Engineer: The target is an NYN domain-containing protein from Actinomycetota, possibly just one domain of it: MPRRPARRAATPASQPPDASTQRTVLVDAENVRRSIWPNIPGDELVALSEDWAREHEVDVVVVFEREGETADEWLIREAARFSPYWLVTSDRELRELAGRGAERVIGGGSFARELLKRR

The starting binder is a nanobody, numbered sequentially along its chain: QVQLQESGGGLVQAGGSLRLSCAASGTSLSRFSAGWYRQAPGKERELVASIGLGFSTNYADSVKGRFTISRDNAKNTVYLQMNSLKPEDTAVYYCAVSRVSYIDDESEAAYWGQGTQVTVSS

This is the structural model for those sequences.
């Protein structure tokens, strides 16, 4: 039987660090969008984060929960691959587990307010 | 500025195969999730396949088992391998990328290529 290429339903565990030259800002989407009233819609959070990142000459990744994987699980597994990175969350456990390797950790509410001032 | 260029489209007989490529310039794709969309005449554009930053994949039901999305961050390129092509797969195929960890039916891609035509004859 000919071998089909492997399908990937999950992240490969051995992915090497990539070659980006900019800081990567990893955003815990639910933490940020729910840190302020009214909550920021998800698509608006992405657009605002991209505009912010462009102006500050950094890369941004906005991490949402998906079917079968929480944002926390993704961040705990993947964050080190983006070093040097900044982590955006106020969640205490996530700051300890994914933030240990971060160059900087920014609170979700602080980030939300920063994004909304630019509108 | 992200610029995306699709290639690999063309005319193919039903049952055949094509491999689409999406090359990025102006930035590294390593911080983007990616997807392939298609639009047939008179129809809405639809997500065909997506691949996240963690390499997880998602497919439209109509292409599962026939199409495979992949990425090669070292080559700054996203691919769509299309096998067992049907006339119903005839469409303009677009590559798109976004700053989310993955693209799904409910998310919108931020940056788009210009499209490549795929025509499947019976």
């Amino acid at each position: 039987m000919p071998r089909r290429p492997a399908r990937r339903a999950a992240t490969p565990a051995s992915q090497p660090p990539d070659a980006s030259t900019q800081r990567t800002v990893l955003v815990d989407a639910e933490n940020v969008r729910r840190s302020i009233w009214p909550n920021i819609p998800g698509d608006e959070l992405v657009a605002l984060s991209e505009d912010w990142a462009r102006e500050h000459e950094v890369d941004v990744v906005v991490v949402f929960e998906r079917e079968g994987e929480t944002a926390d699980e993704w961040l705990i597994r993947e964050a080190a691959r983006f070093s040097p990175y900044w982590l955006v969350t106020s969640d205490r456990e996530l700051r300890e587990l994914a933030g240990r390797g971060a160059e900087r950790v920014i609170g979700g509410g602080s980030f939300a307010r920063e994004l909304l001032k630019r509108r | 500025q992200v610029q995306l260029q699709e290639s690999g489209g063309g005319l193919v007989q039903a049952g055949g195969s094509l491999r689409l490529s999406c090359a990025a310039s102006g930035t590294s794709l390593s911080r983007f999730s990616a997807g392939w969309y298609r639009q047939a005449p008179g129809k809405e554009r639809e997500l065909v396949a997506s691949i996240g930053l963690g390499f997880s994949t998602n497919y439209a039901d109509s292409v599962k088992g026939r199409f495979t999305i992949s990425r090669d961050n070292a080559k700054n390129t996203v691919y769509l391998q299309m096998n067992s092509l049907k006339p119903e797969d005839t469409a303009v195929y677009y590559c798109a990328v976004s700053r989310v960890s993955y693209i799904d039916d409910e998310s919108e891609a931020a940056y788009w290529g210009q499209g490549t035509q795929v025509t499947v004859s019976s």

Where does it sit?

Analyst: Against the target's strand from D59 to V63, the following loop with F64 and R66, and helices carrying V46, E50, W74 and F82. All structures and outcomes here are computed predictions about the interface, not measurements.

Engineer: Take F to G at position 55, in the binder's CDR2, where phenylalanine has no steady target contact. Is it worth keeping?

Analyst: No, predicted binding declines, and no reliable pose emerges. The contacts don't explain this; glycine may loosen the loop.

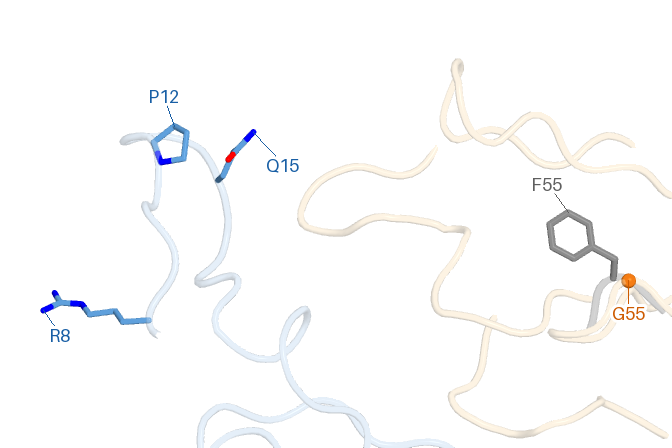
F to G at position 55 near target R8, P12 and Q15, with the old side chain gray, the new one orange and target residues blue. These views use one predicted model apiece and draw its polar contacts as dashes; some don't hold up in repeat predictions, and the text doesn't count them.

Engineer: What's the likely effect of R to K at position 31, in CDR1? Arginine hydrogen-bonds to target T24 and rests against T24, D59 and F82.

Analyst: Likely a gain in predicted binding, so this becomes the parent sequence. The pose shifts, and lysine keeps the T24 bond while adding a salt bridge to D59 and a hydrogen bond to Q22's backbone. Its compact charged tip may fit better among these polar groups.

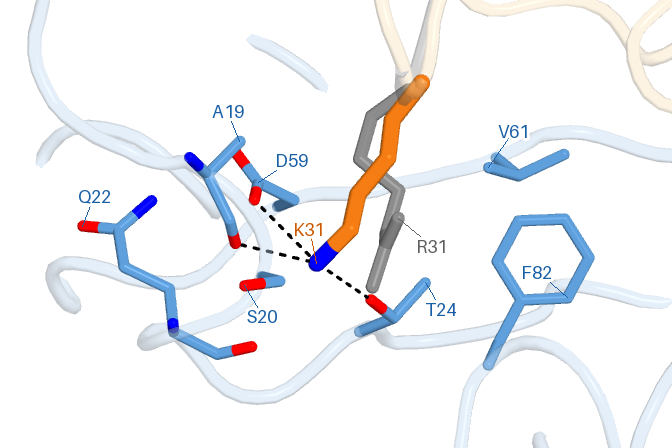
R to K at position 31, with target Q22, T24, D59 and F82.

Engineer: CDR2's threonine 57 only grazes target R66. I claim T to P at position 57 is predicted to beat the parent sequence. Agree?

Analyst: Disagree; it's predicted to be about equal, so the parent stays. Proline makes no steady contact. In a shifted pose, the binder trades hydrogen bonds to target Q22, R81 and R66 for ones to W74 and R77, plus packing on W74, which may even out.

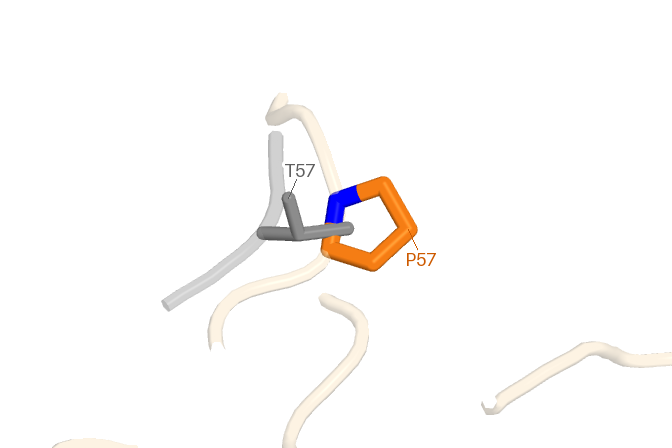
T to P at position 57, with no target residue close enough to draw.

Engineer: CDR1's phenylalanine 32 brushes target E50. True or false: F to L at position 32 is expected to favor binding.

Analyst: False; it's predicted to disfavor it. Leucine has no steady contact, and the pose moves. So little contact is lost that the ring may matter more for supporting the binder's loops.

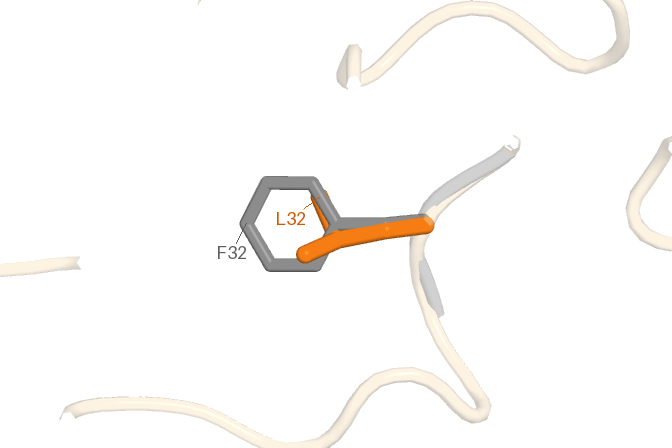
F to L at position 32, with the old binder laid onto the new pose and no target residue close enough to draw.

Engineer: CDR3's serine 101 pairs backbone to backbone with target V62 and nestles against V63 and W74. Say whether S to G at position 101 raises predicted binding.

Analyst: It doesn't; predicted binding falls sharply, with no dependable pose. Glycine probably makes this paired segment too flexible, and it leaves no side chain to pack.

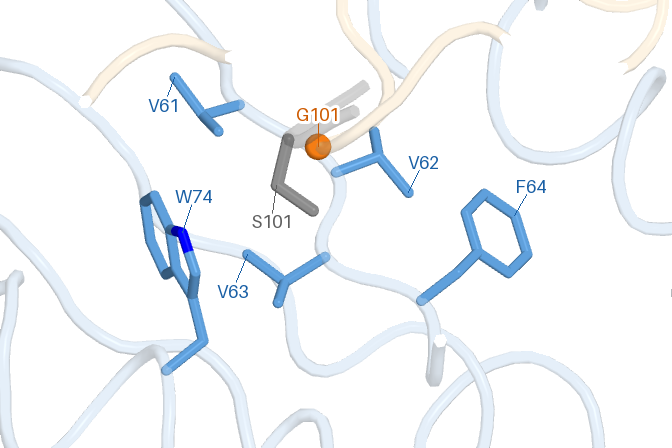
S to G at position 101, laid onto the earlier pose beside target V62, V63 and W74.

Engineer: CDR2's leucine 53 lies against target V61, W74 and F82, and its backbone hydrogen-bonds to R81. With L to D at position 53, is predicted binding weaker or stronger?

Analyst: It's predicted to be much weaker, and the variant has no convincing placement. Burying a carboxylate in that hydrophobic patch would presumably cost it its surrounding water for little return.

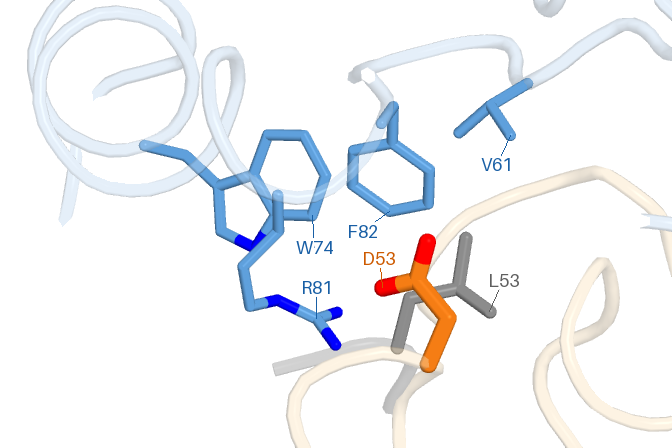
L to D at position 53, laid onto the earlier pose beside target V61, W74, R81 and F82.

Engineer: CDR3's glutamate 108 has no lasting target contact. Would E to Y at position 108 be worth adopting?

Analyst: Yes, predicted binding improves, making this the parent sequence. Tyrosine packs against target G42, D43 and F64, plausibly covering surface that suits a ring better than an acid. As the pose shifts, binder Y102 leaves target E65 for E69 and W74, binder D104 forms a salt bridge with R66, and binder K31 loses its Q22 bond.

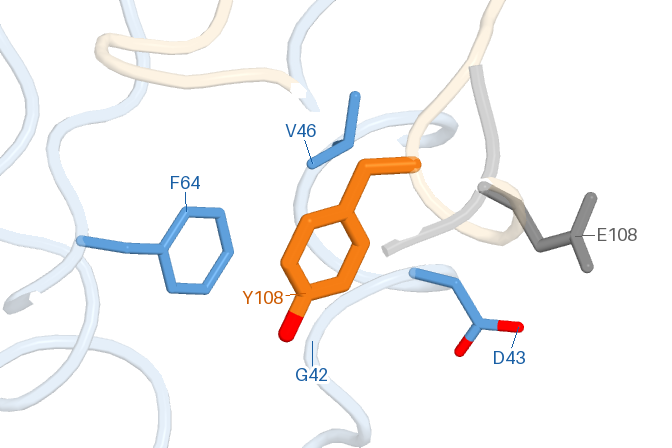
E to Y at position 108, with target G42, D43, V46 and F64.

Engineer: What's the likely effect of S to A at position 101? Besides its contacts with target V62, V63 and W74, serine now hydrogen-bonds to F64's backbone.

Analyst: Likely no real change, so serine stays. Alanine loses only the F64 bond. Alongside the glycine result, that suggests a small side chain and a steady backbone matter more than the hydroxyl.

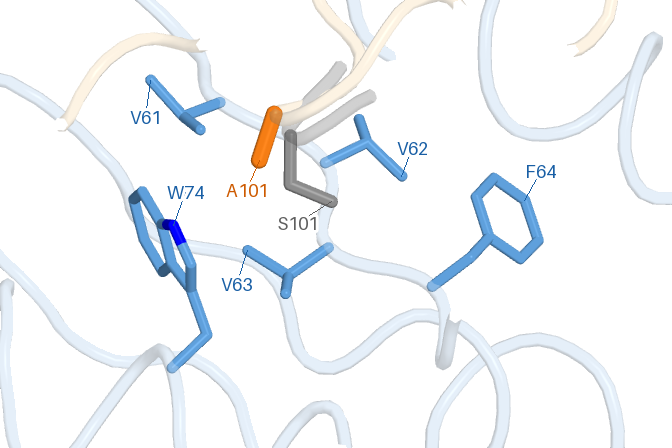
S to A at position 101, with target V62, V63, F64 and W74.

Engineer: Lysine 31 currently hydrogen-bonds to target T24, forms a salt bridge with D59 and touches F82. Claim: K to R at position 31 gives a better predicted binder. Agree?

Analyst: Disagree; the prediction is about equal, and lysine remains. Arginine makes the same contacts, so either positive side chain seems to serve in this pose.

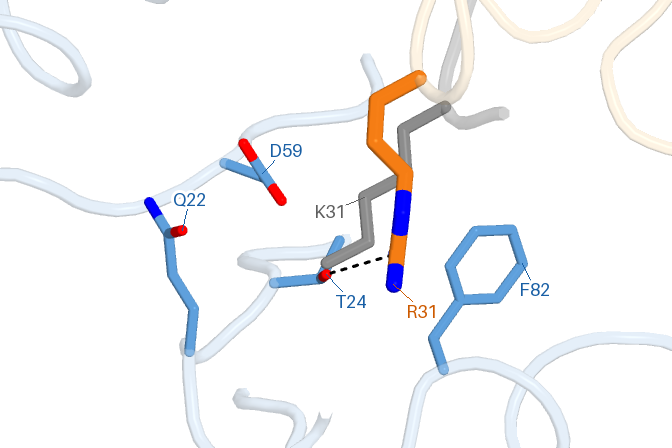
K to R at position 31, with target Q22, T24, D59 and F82.

Engineer: CDR3's tyrosine 102 leans on target R66 and W74 and hydrogen-bonds to E69. True or false: Y to P at position 102 is expected to favor binding.

Analyst: False; predicted binding drops steeply, and no trustworthy pose is found. Proline lacks the aromatic ring and hydroxyl, and may also distort the neighboring backbone pairing.

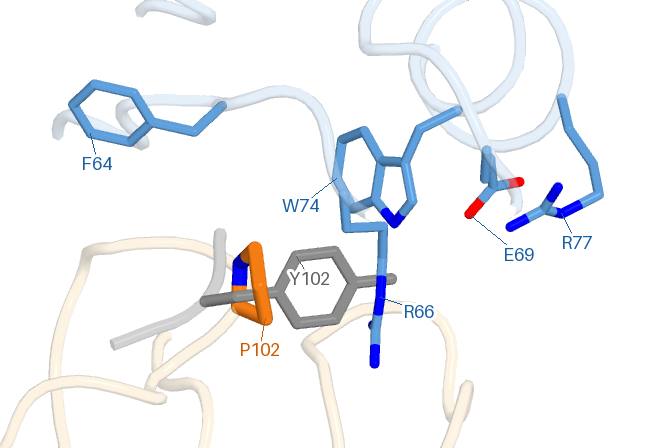
Y to P at position 102, with target R66, E69 and W74.

Engineer: CDR3's valine 100 sits against target V46 and F64. Say whether V to M at position 100 raises modelled binding.

Analyst: It doesn't; it's predicted to lower it. Methionine retains only F64, and the pose shifts. Binder Y102 swaps target E69 and W74 for F64, and binder D104 loses its salt bridge. The longer side chain probably fits poorly here.

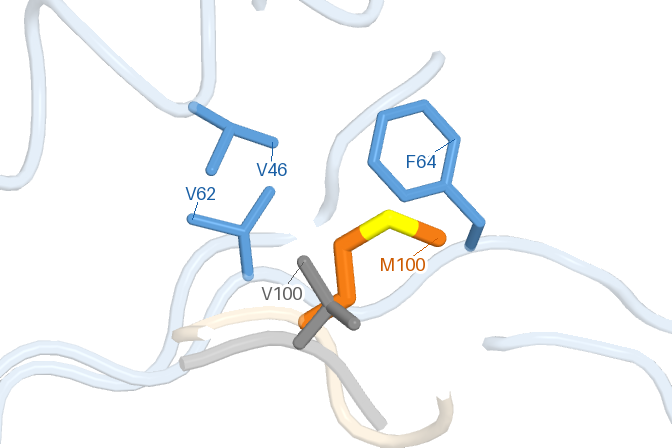
V to M at position 100, with target V46, V62 and F64.

Engineer: CDR3's tyrosine 111 just skims target E50 and R54. With Y to K at position 111, is predicted binding weaker or stronger?

Analyst: Neither; it's predicted to be roughly equal, so the parent sequence stands. Lysine finds no steady partner, even with E50 nearby, suggesting this position is peripheral.

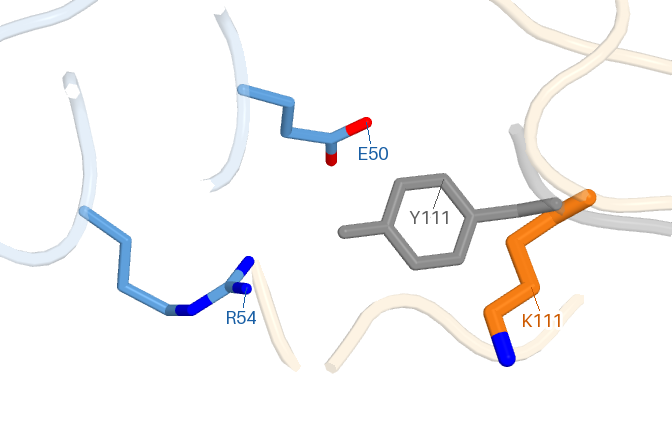
Y to K at position 111, with target E50 and R54.

Engineer: CDR3's arginine 99 lies along target E50, D59 and V60, forms a salt bridge with D59 and pairs with V62's backbone. Is R to M at position 99 worth keeping?

Analyst: No, computed binding declines. In a shifted pose, methionine preserves the backbone pairing and the E50 and V60 packing but loses D59. This acidic area appears to want a positive charge.

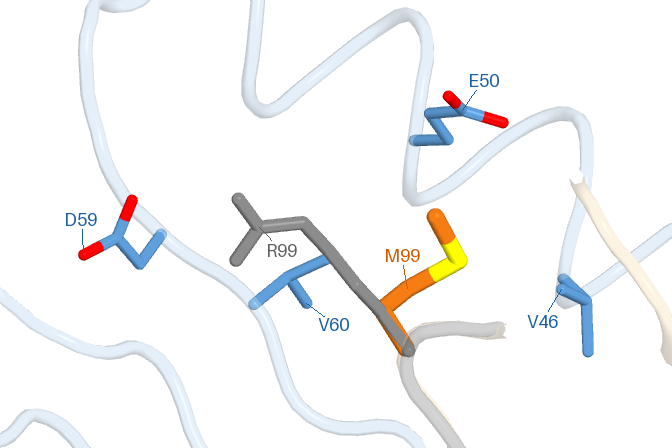
R to M at position 99, with target E50, D59 and V60.

Engineer: What's the likely effect of L to M at position 53, where leucine still packs against target V61, W74 and F82?

Analyst: Likely a gain in predicted binding, and it becomes the parent sequence. Methionine touches the same residues, while binder K31 regains its bond to target Q22's backbone. A flexible hydrophobic chain may settle better against the aromatic rings, though the contacts don't establish that.

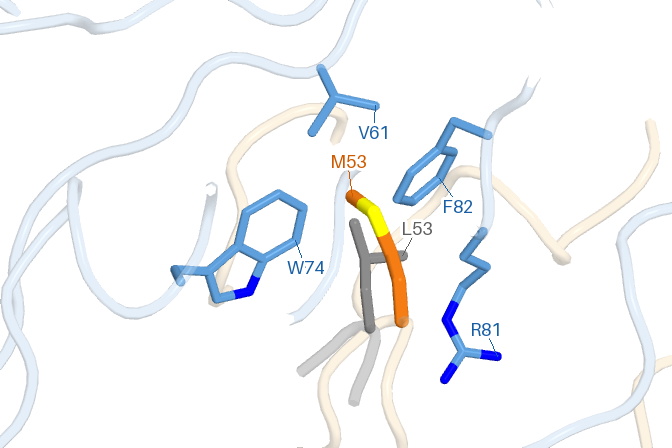
L to M at position 53, with target V61, W74, R81 and F82.

Engineer: CDR3's aspartate 104 has a salt bridge with target R66. I claim D to T at position 104 is predicted to bind better. Agree?

Analyst: Disagree; it's predicted to bind worse. Threonine holds no steady contact, presumably because a neutral hydroxyl cannot replace the charge pairing.

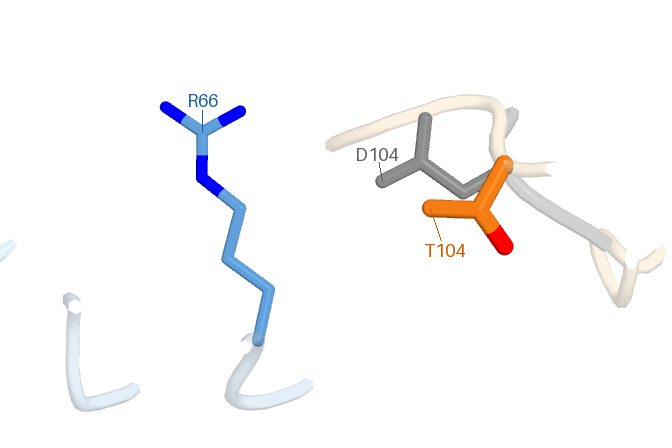
D to T at position 104, with target R66.

Engineer: Lysine 31 now contacts target Q22, T24, D59 and F82. True or false: in this parent sequence, K to R at position 31 is expected to favor binding.

Analyst: False; here it's predicted to disfavor it. Arginine keeps T24 and gains a hydrogen bond to target A19's backbone, but loses the Q22 bond and the D59 salt bridge. Lysine seems to have the edge when it can make both.

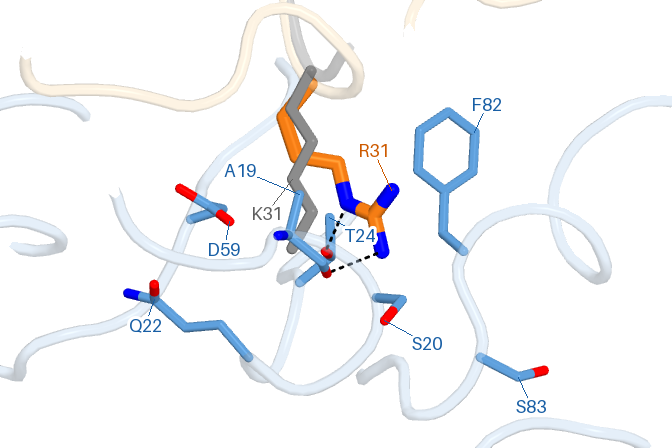
K to R at position 31, with target A19, Q22, T24, D59 and F82.

Engineer: Aspartate 104 is still paired to target R66. Say whether D to S at position 104 raises predicted binding.

Analyst: It doesn't; predicted binding falls a long way. Serine has no steady contact, and hydrogen bonds from binder S101 to target F64 and binder Y102 to target E69 also vanish. The salt bridge may help hold this stretch of CDR3 in place.

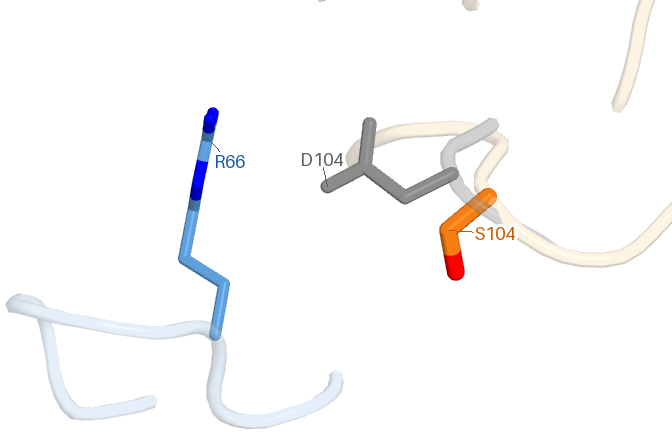
D to S at position 104, with target R66.

Engineer: Which design comes out best overall?

Analyst: The one carrying R to K at position 31, L to M at position 53 and E to Y at position 108. It's predicted to bind far better than the start, with a confidently modelled interface: QVQLQESGGGLVQAGGSLRLSCAASGTSLSKFSAGWYRQAPGKERELVASIGMGFSTNYADSVKGRFTISRDNAKNTVYLQMNSLKPEDTAVYYCAVSRVSYIDDESYAAYWGQGTQVTVSS

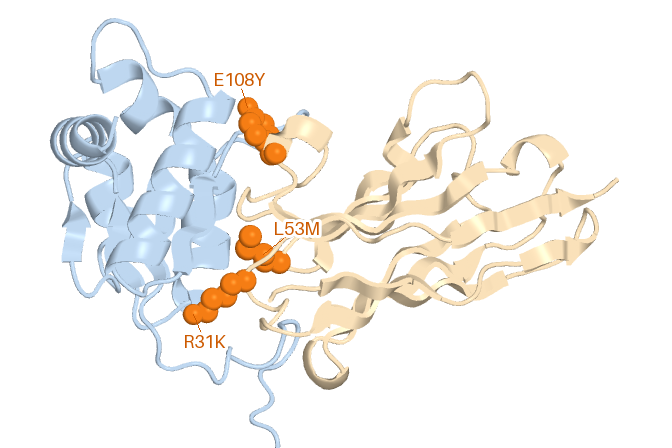
The final complex, with the target pale blue, the binder pale orange and side chains that differ from the start as orange spheres.

Engineer: So what does this target want from a binder?

Analyst: The predictions favor a CDR3 whose positions 99 and 101 pair with target V62's backbone, with compact valine at 100 and serine or alanine at 101. They favor positive charges at binder 31 and 99 facing target D59, preferably lysine at 31, and aspartate at 104 facing R66.

They also favor hydrophobic methionine at 53 against target V61, W74 and F82, tyrosine at 102 against R66, E69 and W74, and tyrosine at 108 over G42, D43, V46 and F64.

They disfavor aspartate at binder 53, glycine at 101, proline at 102, methionine at 100 and neutral replacements at 99 or 104. The binder's phenylalanines at 32 and 55 also look worth keeping, despite making little direct contact.